# Shaping a nanobody against holo-[acyl-carrier-protein] synthase

The target is holo-[acyl-carrier-protein] synthase from Bacillota, the enzyme that attaches a phosphopantetheine arm to acyl carrier protein.

Target sequence: MRIACGADIVENKRISDAVSRSDRFLEKNFTPGEIKYCRSKKTLMNQSLAARFAAKEAVSKALGTGFCATVQPIHIEVINDEKGKPHILLNEQLKARFPDIMDISVSLSHCKEYSVAYAVITFKEEQDGSHILSYG

Starting nanobody sequence: QVQLAETGGGLVQPGGARTLSCAASESIENIAAIGWYRQAPGKPRELVAEIVRTGIIFYGDSLKGRFTISRDNAANTVNLQMNNLAPEDTALYYCNAYLRRGGLSLEYWGQGTQVTVSS

The two are predicted to dock like this:
């Protein structure tokens, strides 16, 4: 079993400014389900979006890529269970690129000005080697 | 704000080879991801290849191992070696980069360079 982690901090105002500037920002980075959930938070909508964006970024870092053409925020969905606990769903294309993922865990927190996320990914055991791989 | 300049396009015969180069206005060691897209007439733009800062490489689904992306840190370029070119590879090839700014990932594009594979 191999473990990787990532963390990210996002200024809440950066997200609210981006959302105010363009409807395209919201739809480019968040699924319809995430948008619906965050809108249900009313005055806390932008804080909820910022926490989710930080989570997506943290996961991308734990994958070893950061955001890129292949790994984009829309591909990493944050969902909440009945108790409000956040979970990560990767879309099918991204899961195919990382078939050795066993589990993804996230923790989100925020204050008035900032949102932070921490992600831990466990991978199936494999032999160490070059990290430069052709995925296609 | 980064600027991207593509070179190396032109006319090539079927079966031929060509190397495209993308020069960046800032150090490619500071760019989160950089790579190549292409767009053929009447078709959607598609990823050809990208390399992330950690060295992981992704290729587009349709390329069948004929293309190789690499970084040249000394030249500050990202290069696309294209082999065994066919008419379906005719397209406008764009350099694309992702930079992280204030917790957001920003995307930048070059102007593109035309590759034409024909008689």
């Amino acid at each position: 079993m191999r473990i990787a982690c990532g963390a990210d901090i996002v200024e809440n105002k950066r997200i609210s400014d981006a959302v105010s500037r363009s409807d395209r920002f919201l739809e480019k980075n968040f699924t319809p389900g995430e948008i619906k959930y965050c809108r249900s938070k009313k005055t806390l909508m932008n804080q909820s979006l910022a926490a989710r964006f930080a989570a997506k970024e943290a996961v991308s870092k734990a994958l070893g890529t950061g955001f890129c053409a292949t790994v984009q925020p829309i591909h990493i969905e944050v969902i909440n269970d009945e108790k409000g606990k956040p979970h990560i769903l990767l879309n099918e294309q991204l899961k195919a690129r990382f078939p050795d993922i066993m589990d993804i865990s996230v923790s989100l927190s925020h204050c008035k000005e900032y949102s932070v996320a921490y992600a831990v990914i466990t991978f199936k055991e494999e032999q160490d080697g070059s990290h430069i791989l052709s995925y296609g | 704000q980064v600027q991207l300049a593509e070179t190396g396009g032109g006319l090539v015969q079927p079966g031929g080879a060509r190397t495209l180069s993308c020069a960046a206005s800032e150090s490619i060691e500071n760019i989160a991801a950089i790579g190549w897209y292409r767009q053929a007439p009447g078709k959607p733009r598609e990823l050809v290849a990208e390399i992330v800062r950690t060295g992981i490489i992704f290729y587009g689904d349709s390329l069948k191992g004929r293309f190789t992306i690499s970084r040249d840190n000394a030249a500050n370029t990202v290069n696309l070696q294209m082999n065994n070119l066919a008419p379906e590879d005719t397209a406008l090839y764009y350099c694309n980069a992702y930079l992280r700014r204030g917790g957001l990932s920003l995307e930048y594009w070059g102007q593109g360079t035309q590759v034409t594979v024909s008689s």

The site on the target combines helical residues, including Arg14, Ile15, Phe25, Phe53, Glu57 and Arg97, with a loop from Gly64 to Gln72 and the tail around Tyr135. Numbering runs sequentially along each chain and follows no antibody scheme.

All structures and binding effects here are computed rather than measured, so they may be mistaken. Each variant is built on the running best, initially the starting nanobody.

## 1. E50Q

Should E50Q go into the affinity-maturation round?

Result: No; it is predicted to undermine binding severely. In the binder's CDR2, Glu50 hydrogen-bonds to the target's Ala69 and Thr70 backbone and to the Thr70 side chain. Glutamine keeps the bond to Ala69 but loses those to Thr70. Since the side chains are similar in size, the loop probably needs a carboxylate, whose oxygens both accept hydrogen bonds.

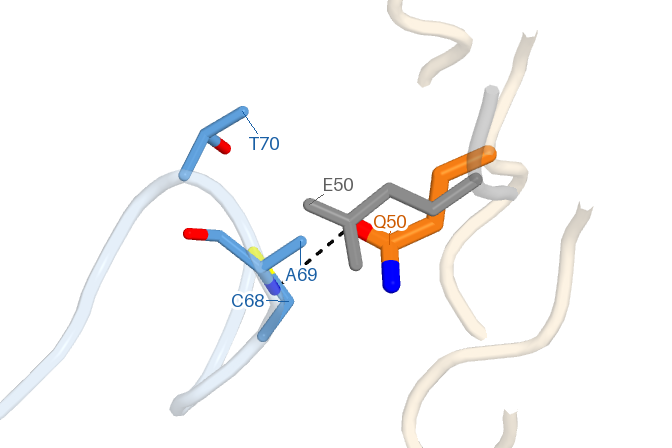
E50Q beside target Cys68, Ala69 and Thr70, with the old side chain gray, the new one orange and target residues blue. These views use one predicted model apiece and draw its polar contacts as dashes; some don't hold up in repeat predictions, and the text doesn't count them.

## 2. G55P/F58I/G102H

Should I expect G55P/F58I/G102H to boost binding?

Result: No, expect a steep decline. In the running best, CDR2's Phe58 lies against target Thr65, Cys68, Thr70, Arg97, Phe98 and Tyr135, while the backbone of CDR3's Gly102 bonds to target Arg14. The variant cannot be placed reliably on the target. Losing the ring or the flexible glycines could each be responsible.

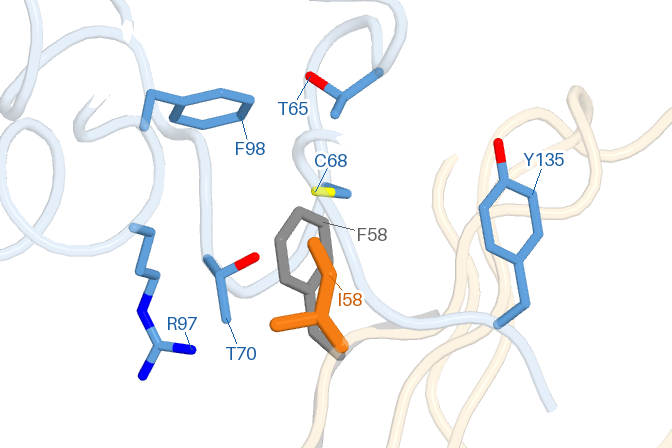
F58I with target Thr65, Cys68, Thr70, Arg97, Phe98 and Tyr135.

## 3. I56V/Y98Q/L104F

Is the I56V/Y98Q/L104F variant worse at binding the target than the running best?

Result: No, it is predicted to be better, and becomes the running best. In CDR3, Leu104 touches target Phe25 and Phe53; phenylalanine also reaches Arg14, Ile15 and Ala18. Binder position 56 shifts from target Gly64 to Thr65, while binder Gln98 gives up tyrosine's contact with target Ala69 and hydrogen bond to Gln72. Fuller coverage of the helices may outweigh those losses, though no change is isolated.

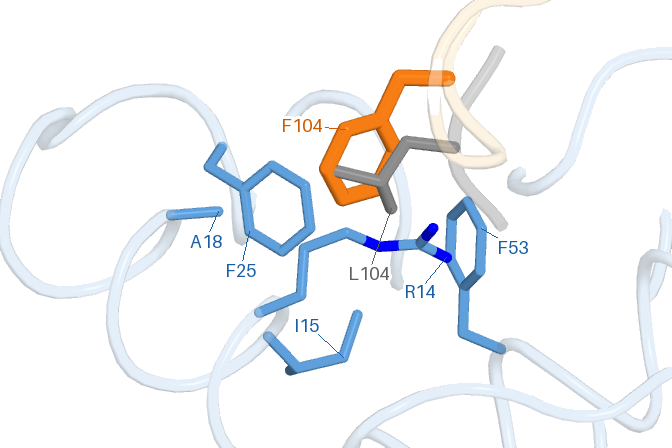
L104F with target Arg14, Ile15, Ala18, Phe25 and Phe53.

## 4. G103I

True or false: G103I would boost the binder's predicted affinity for the target.

Result: True, predicted affinity goes up, and the change is kept. CDR3's Gly103 only grazes the target, whereas isoleucine settles against target Arg14, Ile15, Phe25 and Phe53. The branched side chain probably buries nonpolar surface that glycine cannot cover.

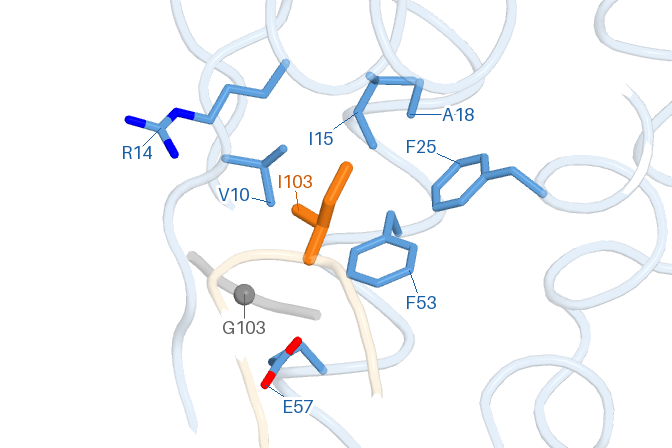
G103I with target residues including Arg14, Ile15, Phe25 and Phe53.

## 5. V52T/T54A/G55F/V56T

Should V52T/T54A/G55F/V56T go into the affinity-maturation round?

Result: No; modelled binding weakens. Within CDR2, Thr52 loses valine's contact with target Thr65, Ala54 drops the hydrogen bond to the target's Gly64 backbone, and Phe55 merely brushes the tail. Binder Thr56 takes over the Gly64 bond and reaches target Leu133, which apparently does not compensate for looser packing along the loop.

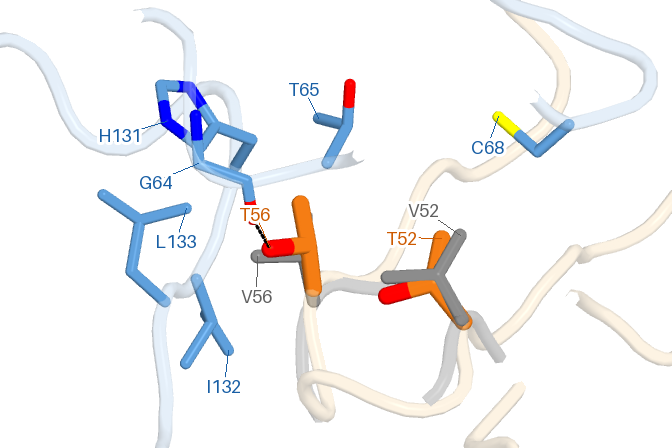
V56T and V52T with target Gly64, Thr65, Cys68 and Leu133.

## 6. V52E/F58M/Y59K/I103Y

Should I expect V52E/F58M/Y59K/I103Y to boost binding?

Result: No, a large decline is predicted, and no dependable binding arrangement emerges. The changes replace binder Val52 and Phe58 on the target loop, Tyr59 beside the tail and Ile103 on the helices. A charge in valine's snug position or extra bulk in isoleucine's could be costly, but the causes cannot be separated.

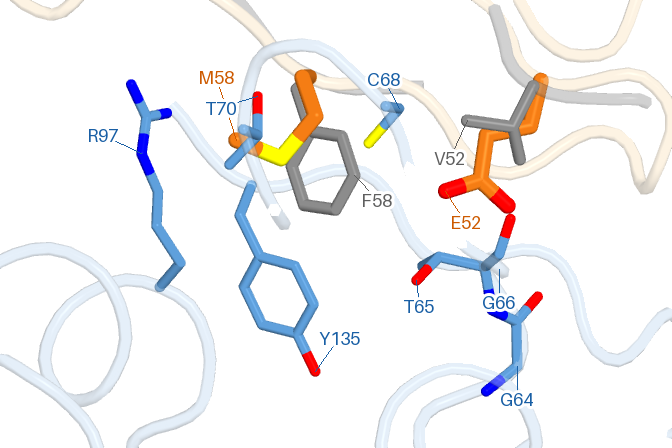
F58M and V52E laid onto the running best's pose, near target Thr65, Cys68, Thr70 and Arg97.

## 7. V52Q/F58L/F104W/S105D

Is the V52Q/F58L/F104W/S105D variant worse at binding the target than the running best?

Result: Yes, it is predicted to be far worse. Beforehand, binder Val52 and Phe58 share target Thr65 and Cys68, binder Phe104 meets target Ala18 and Phe25, and binder Ser105 skims target Lys28. The variant's placement is too uncertain to show new contacts. Disturbing the nonpolar surfaces of CDR2 and CDR3 together is a plausible cause.

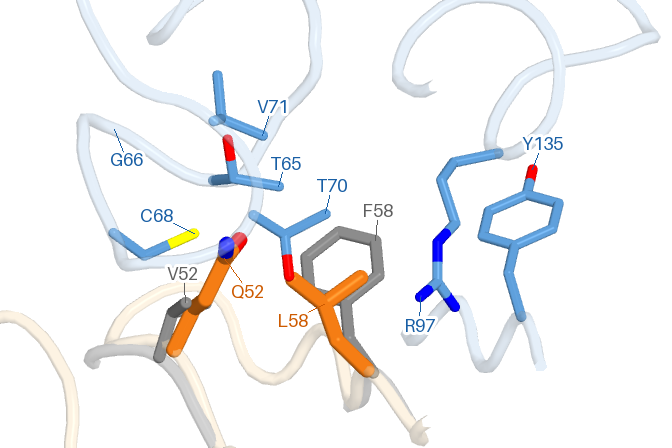
F58L and V52Q overlaid on the running best's pose, near target Thr65, Cys68, Thr70 and Tyr135.

## 8. A33S/I57L/Q98F/L106D

True or false: A33S/I57L/Q98F/L106D would boost the binder's predicted affinity.

Result: True, computed affinity rises, and all four changes carry forward. CDR1's Ser33 keeps alanine's contact with target Cys68 and adds a hydrogen bond to the Ala69 backbone. In CDR3, Phe98 spreads over target Phe67, Cys68, Ala69 and Gln72, where glutamine meets only Cys68.

Binder Leu57 retains its backbone bonds to the tail and touches target Ser134, while binder Asp106 scarcely reaches target Lys28. A closer fit around the loop probably explains the gain, but the credit belongs to the set.

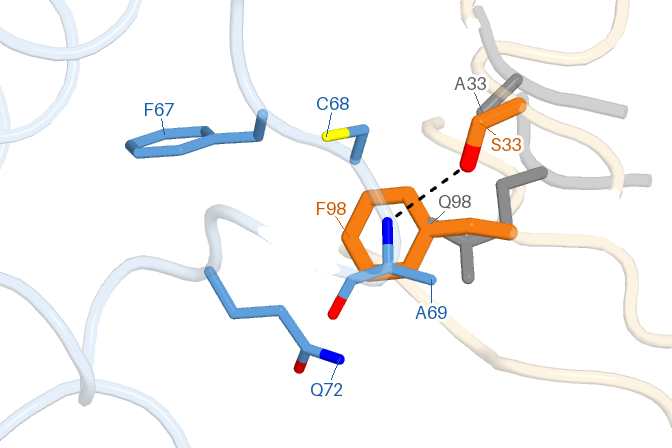
Q98F and A33S with target Phe67, Cys68, Ala69 and Gln72.

## 9. V52Y/Y59S/R100H

Should V52Y/Y59S/R100H go into the affinity-maturation round?

Result: No; predicted binding falls sharply. Binder Tyr52 loses valine's contact with target Cys68, and binder position 59 loses its backbone bonds to target Arg97 and Tyr135. In CDR3, His100 makes a hydrogen bond to target Glu57 in place of arginine's salt bridge. The whole nanobody shifts, perhaps because tyrosine is too large for valine's space.

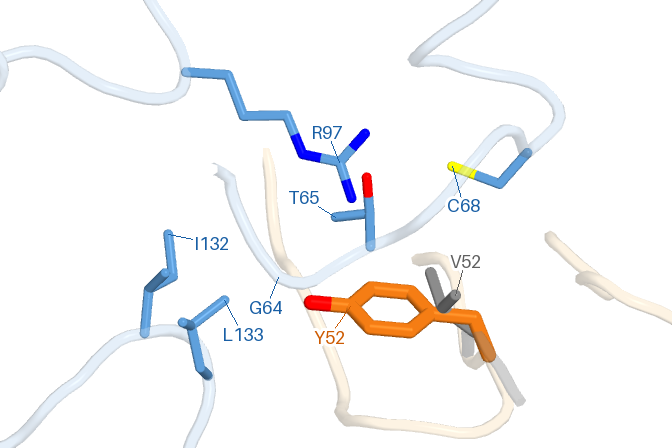
V52Y with target Gly64, Thr65, Cys68 and Arg97.

## 10. E50L/F58Y/F104M/S105E

Should I expect E50L/F58Y/F104M/S105E to boost binding?

Result: No, expect a major decline. Binder Leu50 cannot make glutamate's hydrogen bonds to the loop, and Tyr58 keeps only target Thr65 and Phe98. Binder Met104 loses target Ala18, while binder Glu105 rests against target Lys28 without the earlier backbone bond. Given E50Q, the missing carboxylate probably contributes.

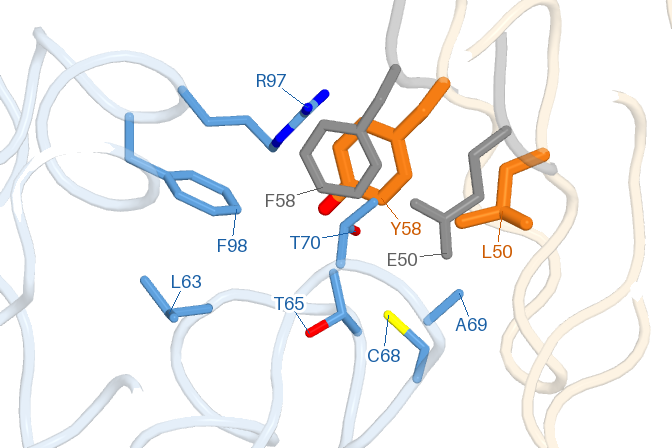
F58Y and E50L with target Thr65, Ala69, Thr70, Arg97 and Phe98.

## 11. T54Q

Is the T54Q variant worse at binding the target than the running best?

Result: No, it is predicted to be about equivalent, and the running best keeps threonine. CDR2's Thr54 touches target Gly64 and Thr65 and bonds to the Gly64 backbone. Glutamine gives up those contacts but bonds to the Thr65 backbone, which appears to be an even trade.

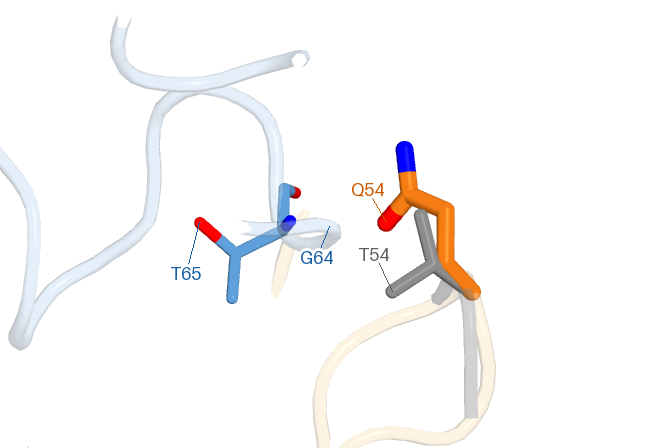
T54Q with target Gly64 and Thr65.

## 12. T54L/F58Y/F98Y

True or false: T54L/F58Y/F98Y would boost the binder's predicted affinity.

Result: False; modelled affinity goes down. Binder Leu54 loses threonine's hold on target Gly64 and Thr65, and binder Tyr58 retains only target Arg97. Nearby backbone bonds to target Leu133 and Arg97 also disappear. Binder Tyr98 meets the same loop residues as phenylalanine, so the CDR2 changes are the likelier cause.

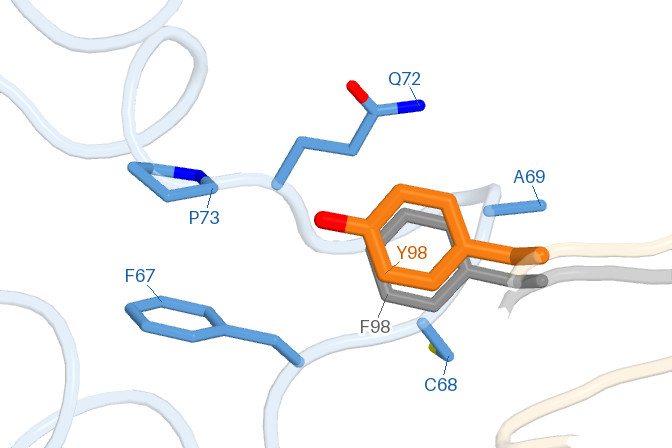
F98Y with target Phe67, Cys68, Ala69 and Gln72.

## 13. S33W

Should S33W go into the affinity-maturation round?

Result: No; it is expected to weaken binding greatly. Tryptophan touches target Phe67, Cys68 and Ala69 but forfeits serine's hydrogen bond to the Ala69 backbone. Binder Phe98 also loses target Phe67, and binder Thr54 loses its packing against the loop. The bulky ring seems to gain contacts at its neighbours' expense.

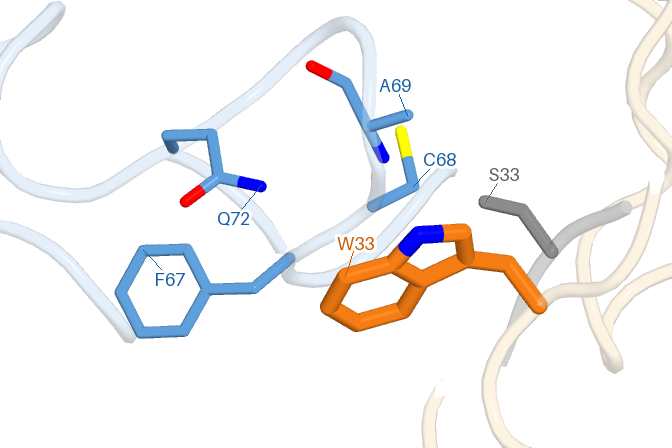
S33W with target Phe67, Cys68, Ala69 and Gln72.

## 14. F58W/F98I/F104L

Should I expect F58W/F98I/F104L to boost binding?

Result: No, a steep drop is predicted. Binder Trp58 reaches target His131 but leaves Thr70 and Tyr135, and nearby backbone bonds to target Leu133 and Arg97 are lost. In CDR3, Ile98 keeps only target Ala69, and Leu104 only target Phe25. These aliphatic side chains probably cover too little of the surface that the rings span.

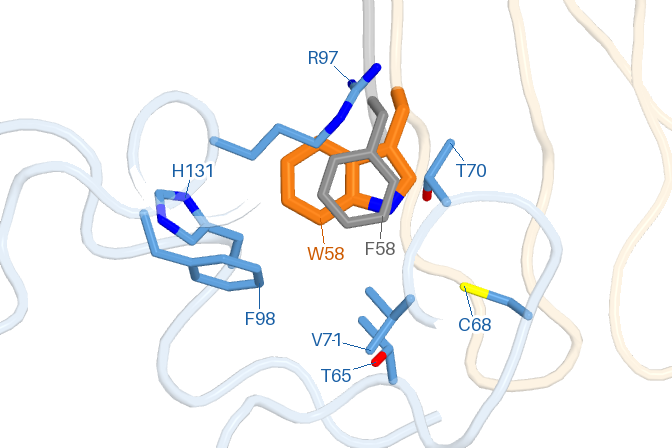
F58W with target Thr65, Thr70, Arg97, Phe98 and His131.

## 15. L57R/F98G/R100L

Is the L57R/F98G/R100L variant worse at binding the target than the running best?

Result: Yes, its computed binding is much worse. Binder Arg57 keeps the backbone bonds to target Leu133 and Tyr135, though it loses contact with Ser134. The heavier damage probably lies in CDR3, where Gly98 has no side chain to lay on the loop and Leu100 cannot form the salt bridge to target Glu57. Binder Ser33 also lets go of the loop.

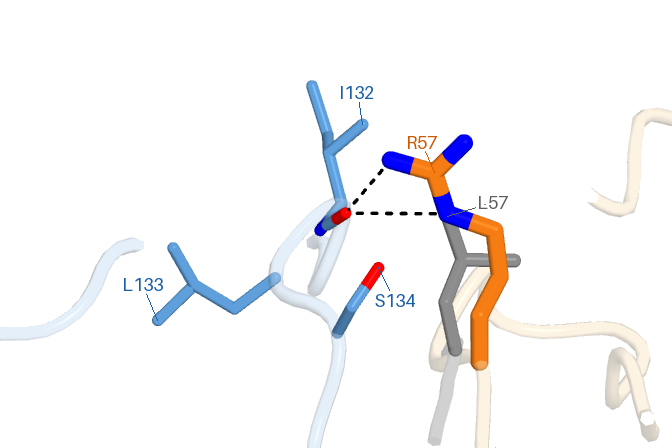
L57R with target Ile132, Leu133 and Ser134.

## 16. A32V/V56I/F58L/E107Y

True or false: A32V/V56I/F58L/E107Y would boost the binder's predicted affinity.

Result: False; predicted affinity falls a long way. Binder position 32 stays marginal, while Ile56 trades target Thr65 and Tyr135 for Leu133. Binder Leu58 also picks up Leu133 but loses target Thr70, Arg97 and Phe98, and binder Tyr107 lacks glutamate's hydrogen bond to target Gln72. CDR2 appears to lean toward the tail at the loop's expense.

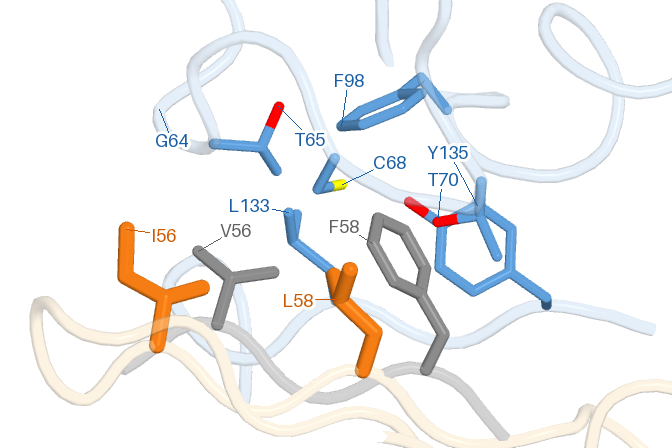
F58L and V56I with target Thr65, Thr70, Phe98, Leu133 and Tyr135.

## 17. E50R/V56G/F104L

Should E50R/V56G/F104L go into the affinity-maturation round?

Result: No; it is predicted to damage binding badly, leaving no trustworthy model of the complex. Binder Arg50 puts a long, positive hydrogen-bond donor where glutamate accepts bonds from target Ala69 and Thr70, a likely mismatch. Removing the binder valine that meets target Thr65 and Tyr135, and the ring that meets target Ala18 and Phe25, may add to the cost.

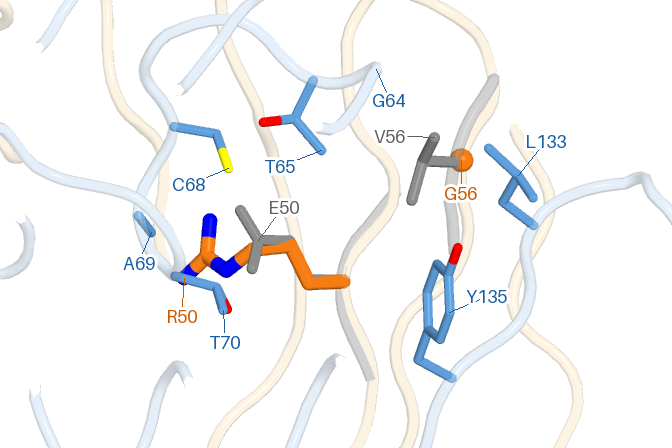
E50R and V56G laid onto the running best's pose, near target Thr65, Ala69, Thr70 and Tyr135.

## The overall best design

Variant 8 is the overall best and is predicted to bind far better than the starting nanobody. Relative to the start it carries A33S/I56V/I57L/Y98F/G103I/L104F/L106D.

Final sequence: QVQLAETGGGLVQPGGARTLSCAASESIENIASIGWYRQAPGKPRELVAEIVRTGVLFYGDSLKGRFTISRDNAANTVNLQMNNLAPEDTALYYCNAFLRRGIFSDEYWGQGTQVTVSS

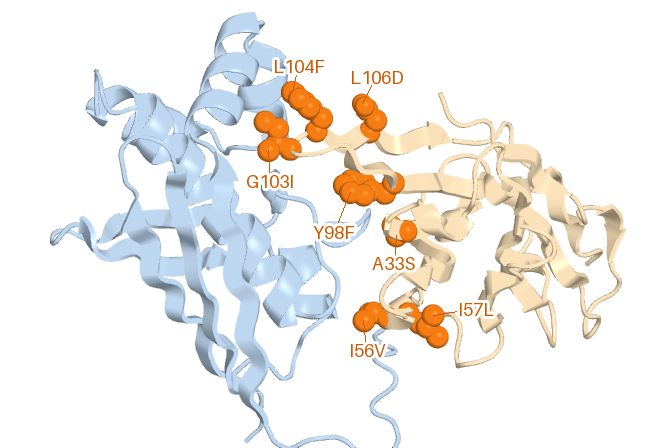
The final complex, with the target pale blue, the binder pale orange and side chains that differ from the start as orange spheres.

## What this target wants from a binder

At the target's Gly64 to Gln72 loop, the predictions favor binder Glu50 as a hydrogen-bond acceptor, a small residue such as serine at position 33, compact Val52 and an aromatic ring at 98. Binder position 54 accepts threonine or glutamine, either of which bonds to the loop backbone.

Binder Phe58 links that loop with target Arg97, Phe98 and Tyr135. Every variant replacing it fares worse, although each carries other changes too. Beside it, binder positions 57 and 59 hold the tail mainly through their backbones.

On the helices, the predictions favor hydrophobic bulk from binder Ile103 and Phe104, with only isoleucine's benefit shown in isolation. They also favor keeping binder Arg100 opposite target Glu57.

The clearest things to avoid in the binder are losing the carboxylate at 50 and placing a large ring at 33, since each alone sharply lowers predicted binding. Combined changes also argue, less firmly, against polar or bulky residues at 52 and against giving up the rings at 58, 98 and 104.